# A minibinder against a flowering-plant chitinase

The binder covered a largely helical surface of a chitinase from flowering plants (Mesangiospermae). Aromatic and aliphatic side chains made up much of this patch, with polar and charged groups among them. All structures and binding outcomes were predictions from modeled complexes, not measurements.

Target sequence: MCSACSNYNYGPAGRAIGSDLLNNPDLVATDATISFKTALWFWMTTQLPKPSCHNVITGKWMPTNADRAAGRLPGYGVITNIINGGLECGKGSDSSVADRIGFYKRYCDLLGVSYGDNLDCYNQRPFT

Starting binder sequence: MKLTKEQKKAAKEVIQYEFDEISETNPDTLSDEAKKKVKKTMLAFYSIFYPGTDPDLIKELFKR

Predicted starting complex, target first:
């Protein structure tokens, strides 16, 4: 399970999507709409020191000096770090990371959108 | 994975949020650039949380 989906976010996520996730946490795993809305909430939410994934991919995020020193630069790779960096980033080549980049590139090609820079997190230090 | 009506509605709310943010900043130039940003955020979102989603379903989020 991704680090951004941890139980400590269920209070704020539940309030934002209109579901009582603190008292009904199983809904995130068992209800497809709640799962989707919860994922969208995480995508749009800043949880310092992590920017929101939305701000990263749309170019709104400015890395700090600490981010630059850690190899965390604007691009799809930082999004992987936000979501699952402790397991998948800073360890060199990773097949799960490569697979997600493949899907991202395919979707970009189909809708005529550039990939941008910094697609992997192989050499990025995790946010925490 | 197949999108439900509620998932499409939630995705469109994110799209509308981005348009409202850009419209507030540049009301006369809400534009192809705003549409590209919305496309890019949703493509990246699906590649992370719903890999293998049929690309045609993703395209439908941006049709009227």
């Amino acid at each position: 399970m991704c680090s951004a989906c941890s139980n400590y976010n269920y209070g704020p996520a539940g309030r934002a999507i209109g579901s009582d996730l603190l008292n009904n946490p199983d809904l995130v795993a068992t209800d497809a709409t709640i799962s989707f809305k919860t994922a969208l909430w995480f995508w749009m939410t800043t949880q310092l020191p992590k920017p929101s994934c939305h701000n990263v991919i749309t170019g709104k995020w400015m890395p700090t000096n600490a981010d630059r020193a850690a190899g965390r630069l604007p691009g799809y790779g930082v999004i992987t770090n936000i979501i699952n960096g402790g397991l998948e980033c800073g360890k060199g080549s990773d097949s799960s990371v490569a697979d997600r980049i493949g899907f991202y590139k395919r979707y970009c090609d189909l809708l005529g959108v550039s990939y941008g820079d910094n697609l992997d997190c192989y050499n990025q230090r995790p946010f925490t | 994975m197949k999108l439900t009506k509620e998932q499409k509605k939630a995705a469109k709310e994110v799209i509308q949020y981005e348009f409202d943010e850009i419209s507030e900043t540049n009301p006369d130039t809400l534009s192809d650039e705003a549409k590209k940003k919305v496309k890019k955020t949703m493509l990246a979102f699906y590649s992370i949380f719903y890999p293998g989603t049929d690309p045609d379903l993703i395209k439908e989020l941006f049709k009227r």

The 64-residue binder met the target with three helices. Helix 1 ran past the target's Phe36, Leu40 and His54, helix 2 lay over Trp43, Tyr76 and Tyr104, and helix 3 rested against Tyr107 and Leu111. Each round mutated the best design so far, called the template, and was compared with it.

## Helix 2 and the Phe36 face

Round 1 introduced A10L, K40R, A44M and Y50F, which together were predicted to improve recognition of the target. In helix 1, Leu10 kept the alanine's contacts with the target's Phe36 and Lys37. In helix 2, Arg40 added a hydrogen bond to the target's Ser114 and traded Ile57 and Val113 for Tyr104, while Met44 kept the target's Ile57, Tyr76 and Tyr104 but left Trp43. The loop residue Phe50 reached beyond the target's Phe36 to Ser35 and Ala39. Fuller nonpolar packing may have helped, but no mutation could be credited individually. This variant became the template.

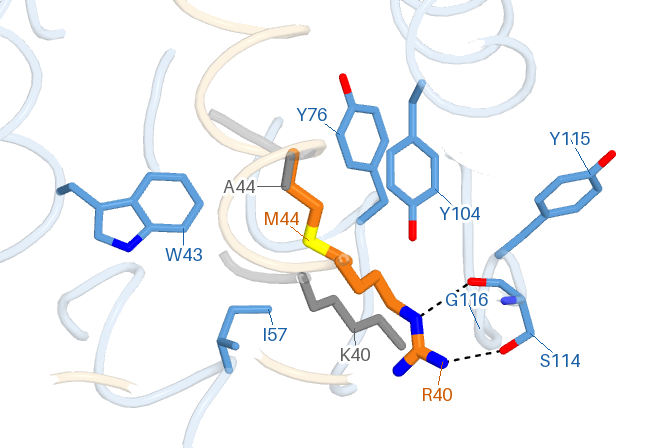
A44M and K40R near the target's Ile57, Tyr76, Tyr104 and Ser114, with old side chains gray, new ones orange and target residues blue. In every panel, a dashed line is a polar contact in that particular model; the text goes by what most predictions agree on, which may be fewer bonds.

In round 2, the predicted effect of L10M and Y46A on binding was unfavorable. Met10 added the target's Thr33, but the binder's Glu6 lost that contact and its salt bridge to Lys37. In helix 2, Ala46 touched the target's Tyr107 where the tyrosine had packed against Phe36. Either the missing ring or the disturbance in helix 1 could have been responsible, and neither mutation was kept.

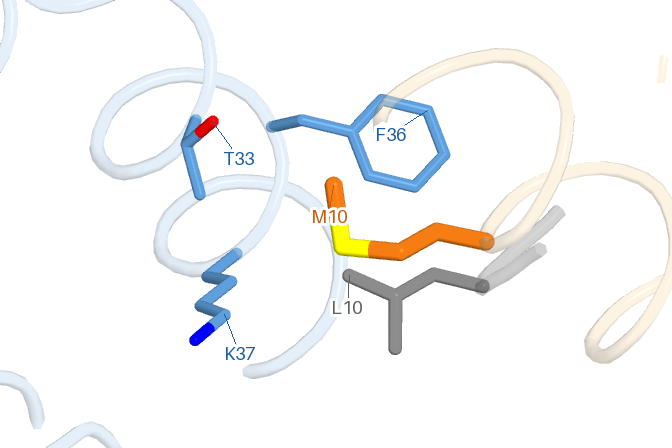
L10M beside the target's Thr33, Phe36 and Lys37.

The finding for M44A and F45Y in round 3 was that they left the modeled interaction about the same. Ala44 regained the target's Trp43. Tyr45 preserved the phenylalanine's packing against the target's Phe36, Ala39, Leu40 and Trp43, and its hydroxyl bonded to the Phe36 backbone. The site thus appeared to accept either aromatic ring. The template was retained.

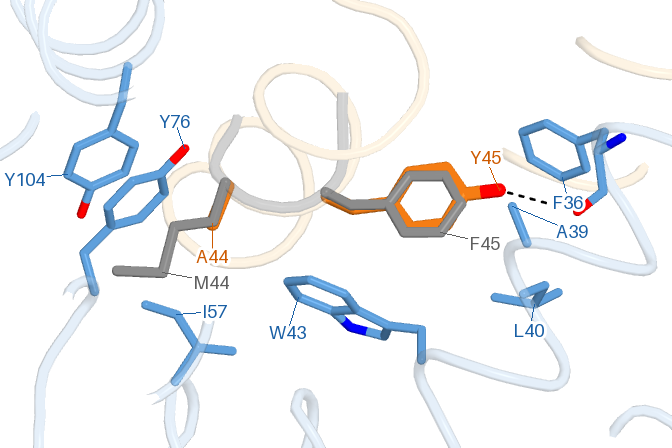
F45Y and M44A among the target's Phe36, Leu40, Trp43 and Tyr76.

## Helix 3 and the Tyr107 edge

With I58F in round 4, recognition was expected to continue essentially unaltered. The larger helix 3 side chain stayed on the target's Tyr107 and reached Leu111, while the binder's Arg40 lost its hydrogen bond to the Ser114 backbone. Gains and losses may have canceled, and Ile58 was kept.

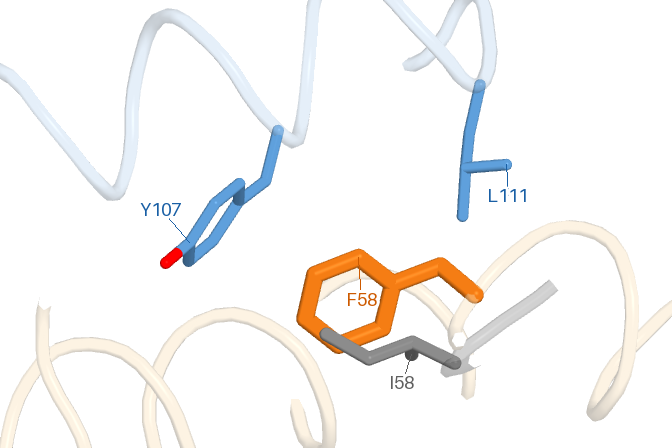
I58F next to the target's Tyr107 and Leu111.

Round 5 combined M44P and I58V, whose computed effect on binding was roughly null. Val58 still reached the target's Tyr107, and Pro44 contacted Trp43, Ile57, Tyr76 and Tyr104, as alanine had. Although proline usually strains a helix, position 44 seemed tolerant of quite different nonpolar residues. The template did not change.

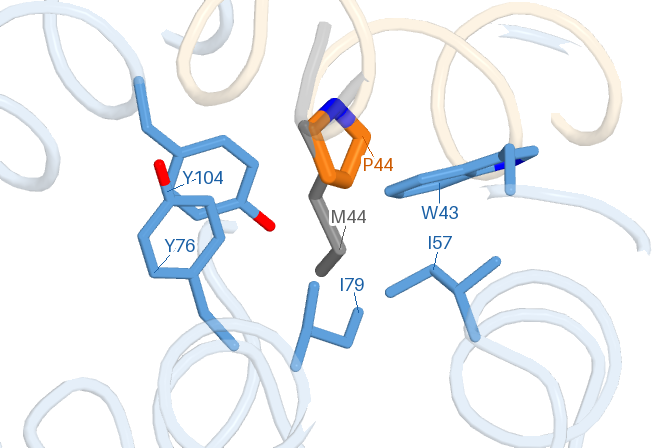
M44P facing the target's Trp43, Ile57, Tyr76 and Tyr104.

## Polar contacts across the interface

For E18G and R40A in round 6, the result was a far weaker predicted interaction. The variant could not be placed reliably on the target and was dropped. In the template, Glu18 of helix 1 had hydrogen-bonded to the target's His54, and Arg40 to Ser114. Neither replacement side chain could form such bonds, and glycine also tends to destabilize helices, but these possible causes could not be separated.

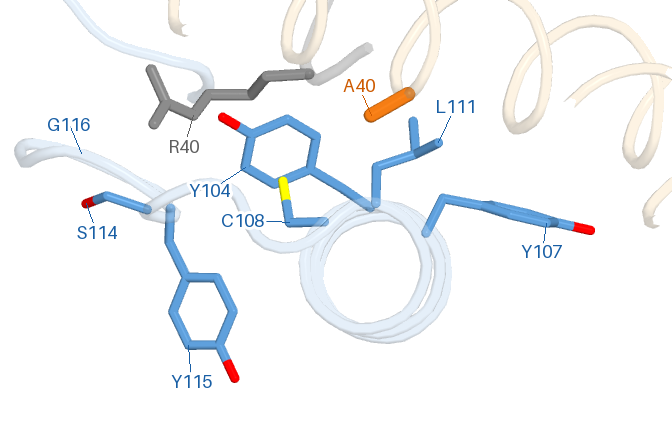
R40A near the target's Tyr104 and Ser114.

When E6S, L43Y, S47F and T53E were made in round 7, predicted recognition deteriorated sharply. No dependable binding orientation emerged, and the set was discarded. Previously, the binder's Glu6 had paired with the target's Lys37, and the Thr53 backbone had bonded to Tyr107. In helix 2, Leu43 had nestled among the target's Tyr104, Tyr107, Cys108 and Leu111, and Ser47 had hydrogen-bonded to Tyr76. Bulky rings at 43 and 47 may have crowded this aromatic cluster, though neither was tested alone.

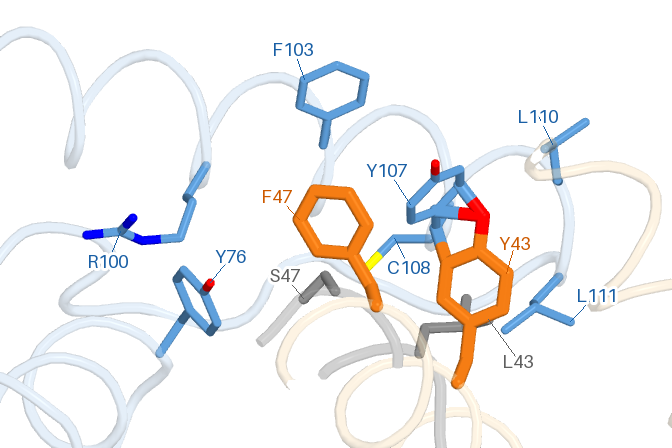
S47F and L43Y against the target's Tyr76, Phe103, Tyr107 and Leu111.

Round 8 tested T41L and S47M, both in helix 2, and their modeled effect on binding was unfavorable. Leu41 touched the target's Trp43 and Ile57, just as threonine had. Met47 kept the packing against the target's Phe103, Tyr104 and Tyr107 but lacked the hydrogen bond to Tyr76. The extra bulk reached no new partner and may have cost a useful polar contact, so the template stood.

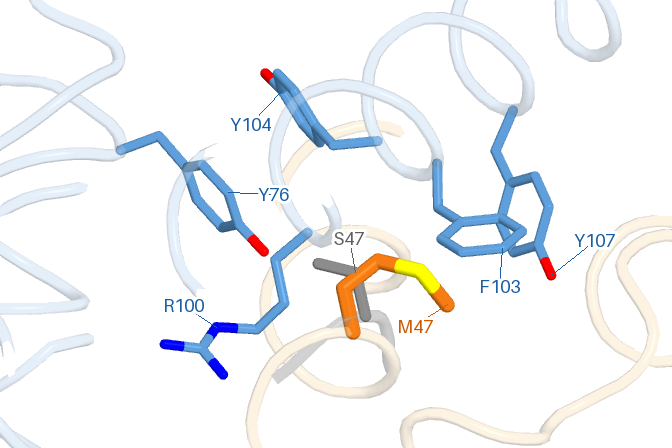
S47M among the target's Tyr76, Phe103, Tyr104 and Tyr107.

The result for N26Q and T53S in round 9 was a weaker predicted interaction. Both loop positions kept their hydrogen bonds, Gln26 to the backbone of the target's Thr58 and Ser53 through its own backbone to Tyr107. The binder's Phe49 lost touch with the target's Cys2, but the contacts offered no clear explanation. The pair was not adopted.

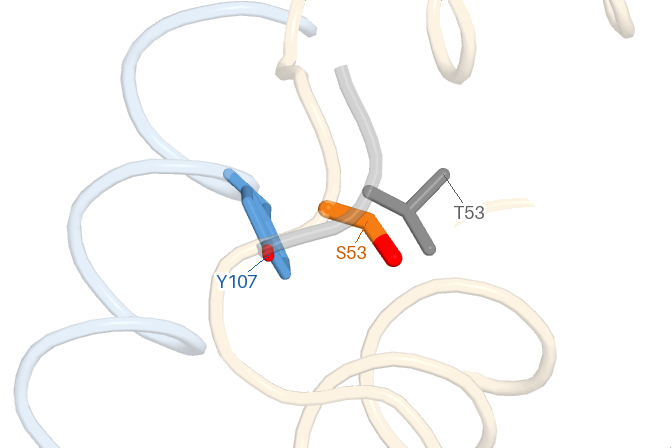
T53S beside the target's Tyr107.

## The surroundings of Trp43

With V14Y in round 10, recognition was predicted to remain about the same. Valine in helix 1 had touched only the target's Leu40, whereas tyrosine also reached Met44 and hydrogen-bonded to Trp43. Elsewhere, the salt bridge from the binder's Glu6 to the target's Lys37 disappeared. There was apparently room for a ring but no net benefit, and the template was unchanged.

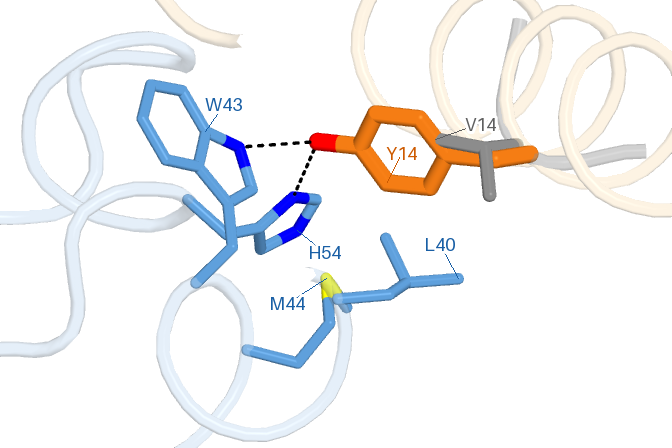
V14Y near the target's Leu40, Trp43 and Met44.

In round 11, the computed effect of E21S and I58A on binding was unfavorable. Ser21 in helix 1 lost the glutamate's salt bridge to the target's Lys60 and only grazed His54 and Thr58. Ala58 no longer held steady contact with the target, where isoleucine, valine and phenylalanine had all reached Tyr107. Both side chains were probably too short for their former roles, and neither was kept.

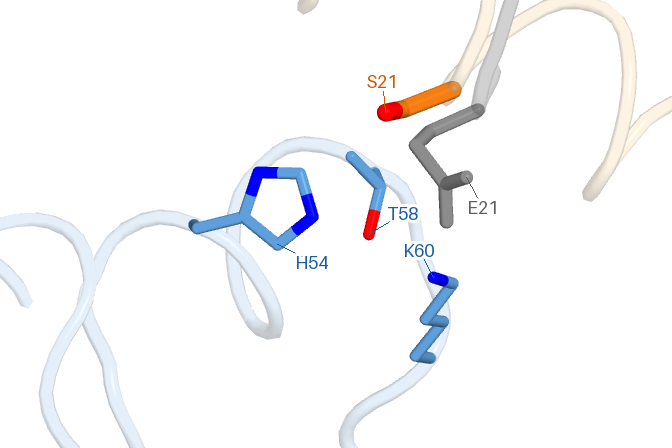
E21S near the target's His54, Thr58 and Lys60.

The finding for V14M and I48E in round 12 was that they strengthened the predicted interaction. Met14 extended from the target's Leu40 to Trp43, to which the binder's Glu18 now hydrogen-bonded. In helix 2, Ile48 had packed against the target's Tyr76, Ile79 and Ile83. Glu48 gave up Ile79 but gained hydrogen bonds to Tyr76 and Thr80 and a salt bridge to Arg100. These partners plausibly offset the cost of placing a charge in the interface, although the gain belonged to the pair. This variant became the template.

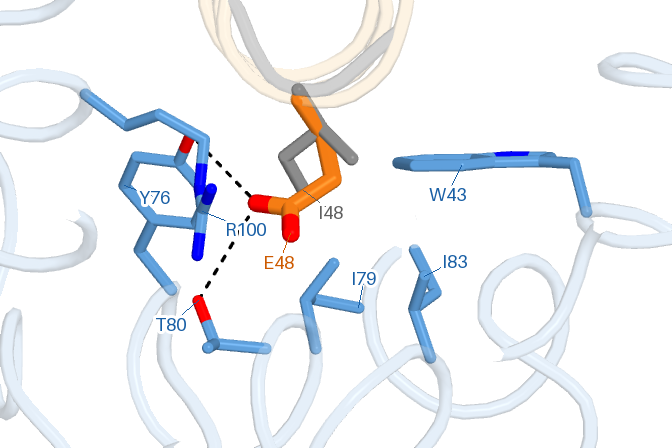
I48E among the target's Tyr76, Thr80, Ile83 and Arg100.

## Helix 2 and the following loop

Once F50V and P55V were introduced in round 13, modeled recognition deteriorated greatly. Val50 kept the target's Phe36 but lost Ser35 and Ala39, presumably for lack of reach. Val55 in helix 3 preserved the proline's contacts with the target's Tyr107 and Leu110, while the binder's Ser47 came away from Tyr104. Both mutations were rejected.

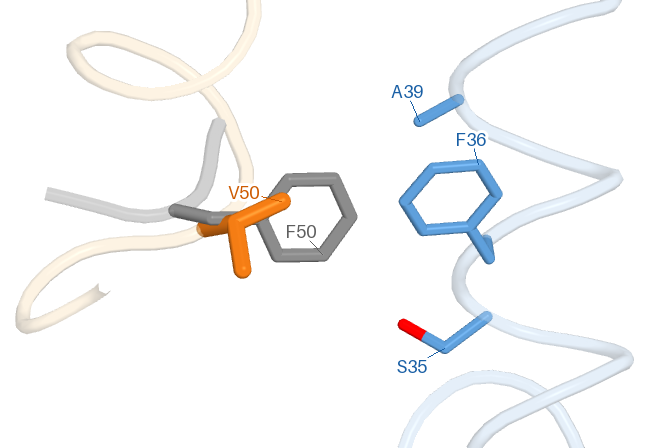
F50V facing the target's Ser35, Phe36 and Ala39.

In round 14, the predicted effect of E48F on binding was about null. Phenylalanine gave up the glutamate's hydrogen bonds and salt bridge but packed against the target's Tyr76, Thr80, Ile83, Asn84 and Arg100. The charge was therefore apparently dispensable if broad packing replaced it. Glu48 stayed in the template.

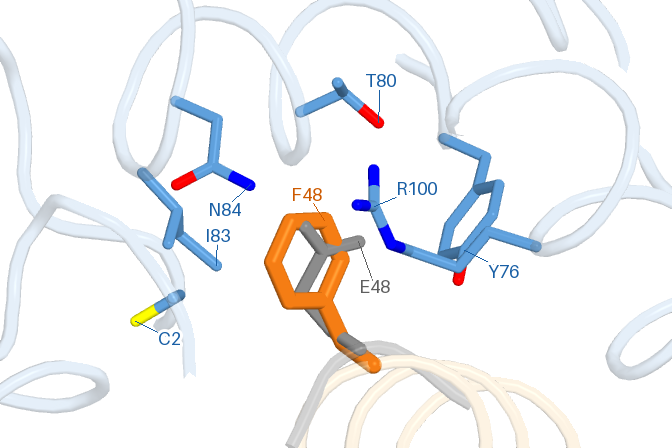
E48F among the target's Tyr76, Thr80, Ile83, Asn84 and Arg100.

For F50V alone in round 15, the result was a weaker computed interaction. Valine made only marginal contact with the target's Phe36, which supported a packing role for the ring, and Phe50 was retained. The decline was smaller than in round 13, suggesting that P55V had carried its own cost, perhaps through backbone shape.

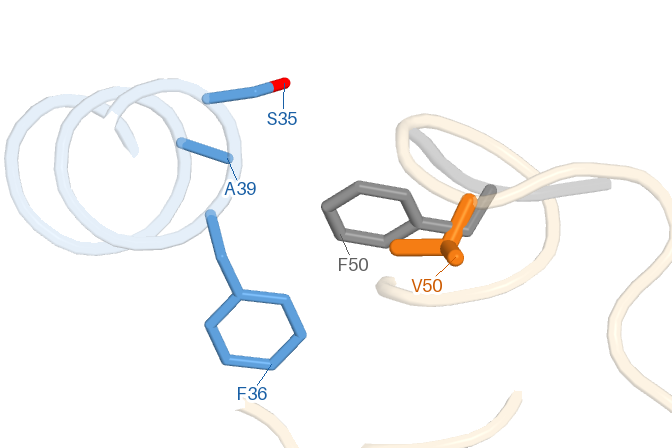
F50V near the target's Ser35, Phe36 and Ala39.

With F45D in round 16, recognition was predicted to deteriorate severely. The variant had no reliable placement on the target and was discarded. Phe45 had occupied the hydrophobic site formed by the target's Phe36, Ala39, Leu40 and Trp43. Aspartate would probably have left this space underfilled and buried an unpaired charge.

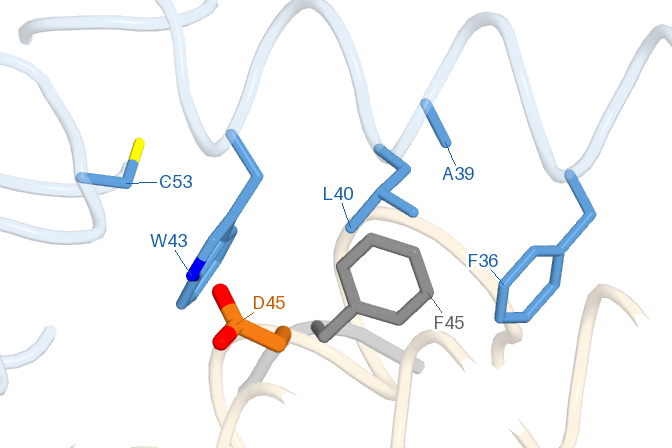
F45D laid onto the template's pose, near the target's Phe36, Ala39, Leu40 and Trp43.

In round 17, the modeled effect of T41A on binding was favorable. Ala41 kept the target's Ile57 and released Trp43, and the binder's Glu18 gained contact with Ile57. Alanine suits helices better than threonine does, and its smaller size may have let neighboring side chains settle closer. That reading also fitted the decline with leucine in round 8, where S47M was a confounding factor. T41A was kept.

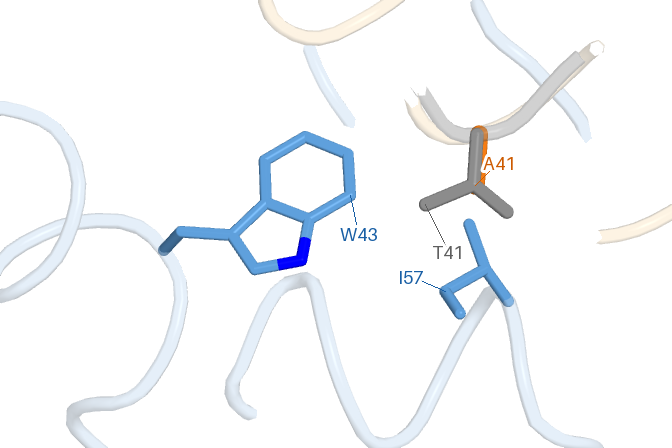
T41A beside the target's Trp43 and Ile57.

## The interface as a whole

The round 17 design was the best overall, carrying A10L, V14M, K40R, T41A, A44M, I48E and Y50F. It had a confidently modeled interface and was predicted to bind far better than the start.

Final binder sequence: MKLTKEQKKLAKEMIQYEFDEISETNPDTLSDEAKKKVKRAMLMFYSEFFPGTDPDLIKELFKR

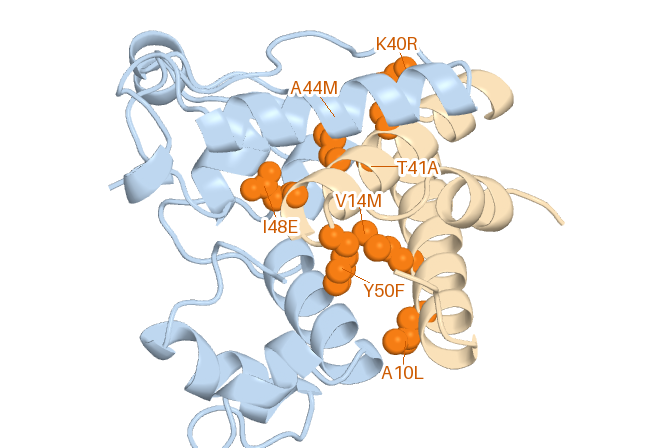
The final complex, with the target pale blue, the binder pale orange and side chains that differ from the start as orange spheres.

The predictions favored aromatic rings at binder positions 45 and 50, against the target's Phe36 and Ala39, and a small residue at 41, beside Ile57. Position 48 accepted either a glutamate paired with the target's Arg100 or a broadly packing phenylalanine. Binder positions 14, 44 and 58 tolerated varied, mostly nonpolar side chains.

Evidence from combined mutations also favored keeping the binder's Glu18, Glu21 and Arg40 opposite the target's His54, Lys60 and Ser114, respectively, along with Leu43, Ser47 and Pro55 at the tyrosine-rich patch. The predictions argued most directly against aspartate at 45 and valine at 50, and more tentatively against added bulk at 41, 43 or 47 and against shortening the polar side chains that reached the target.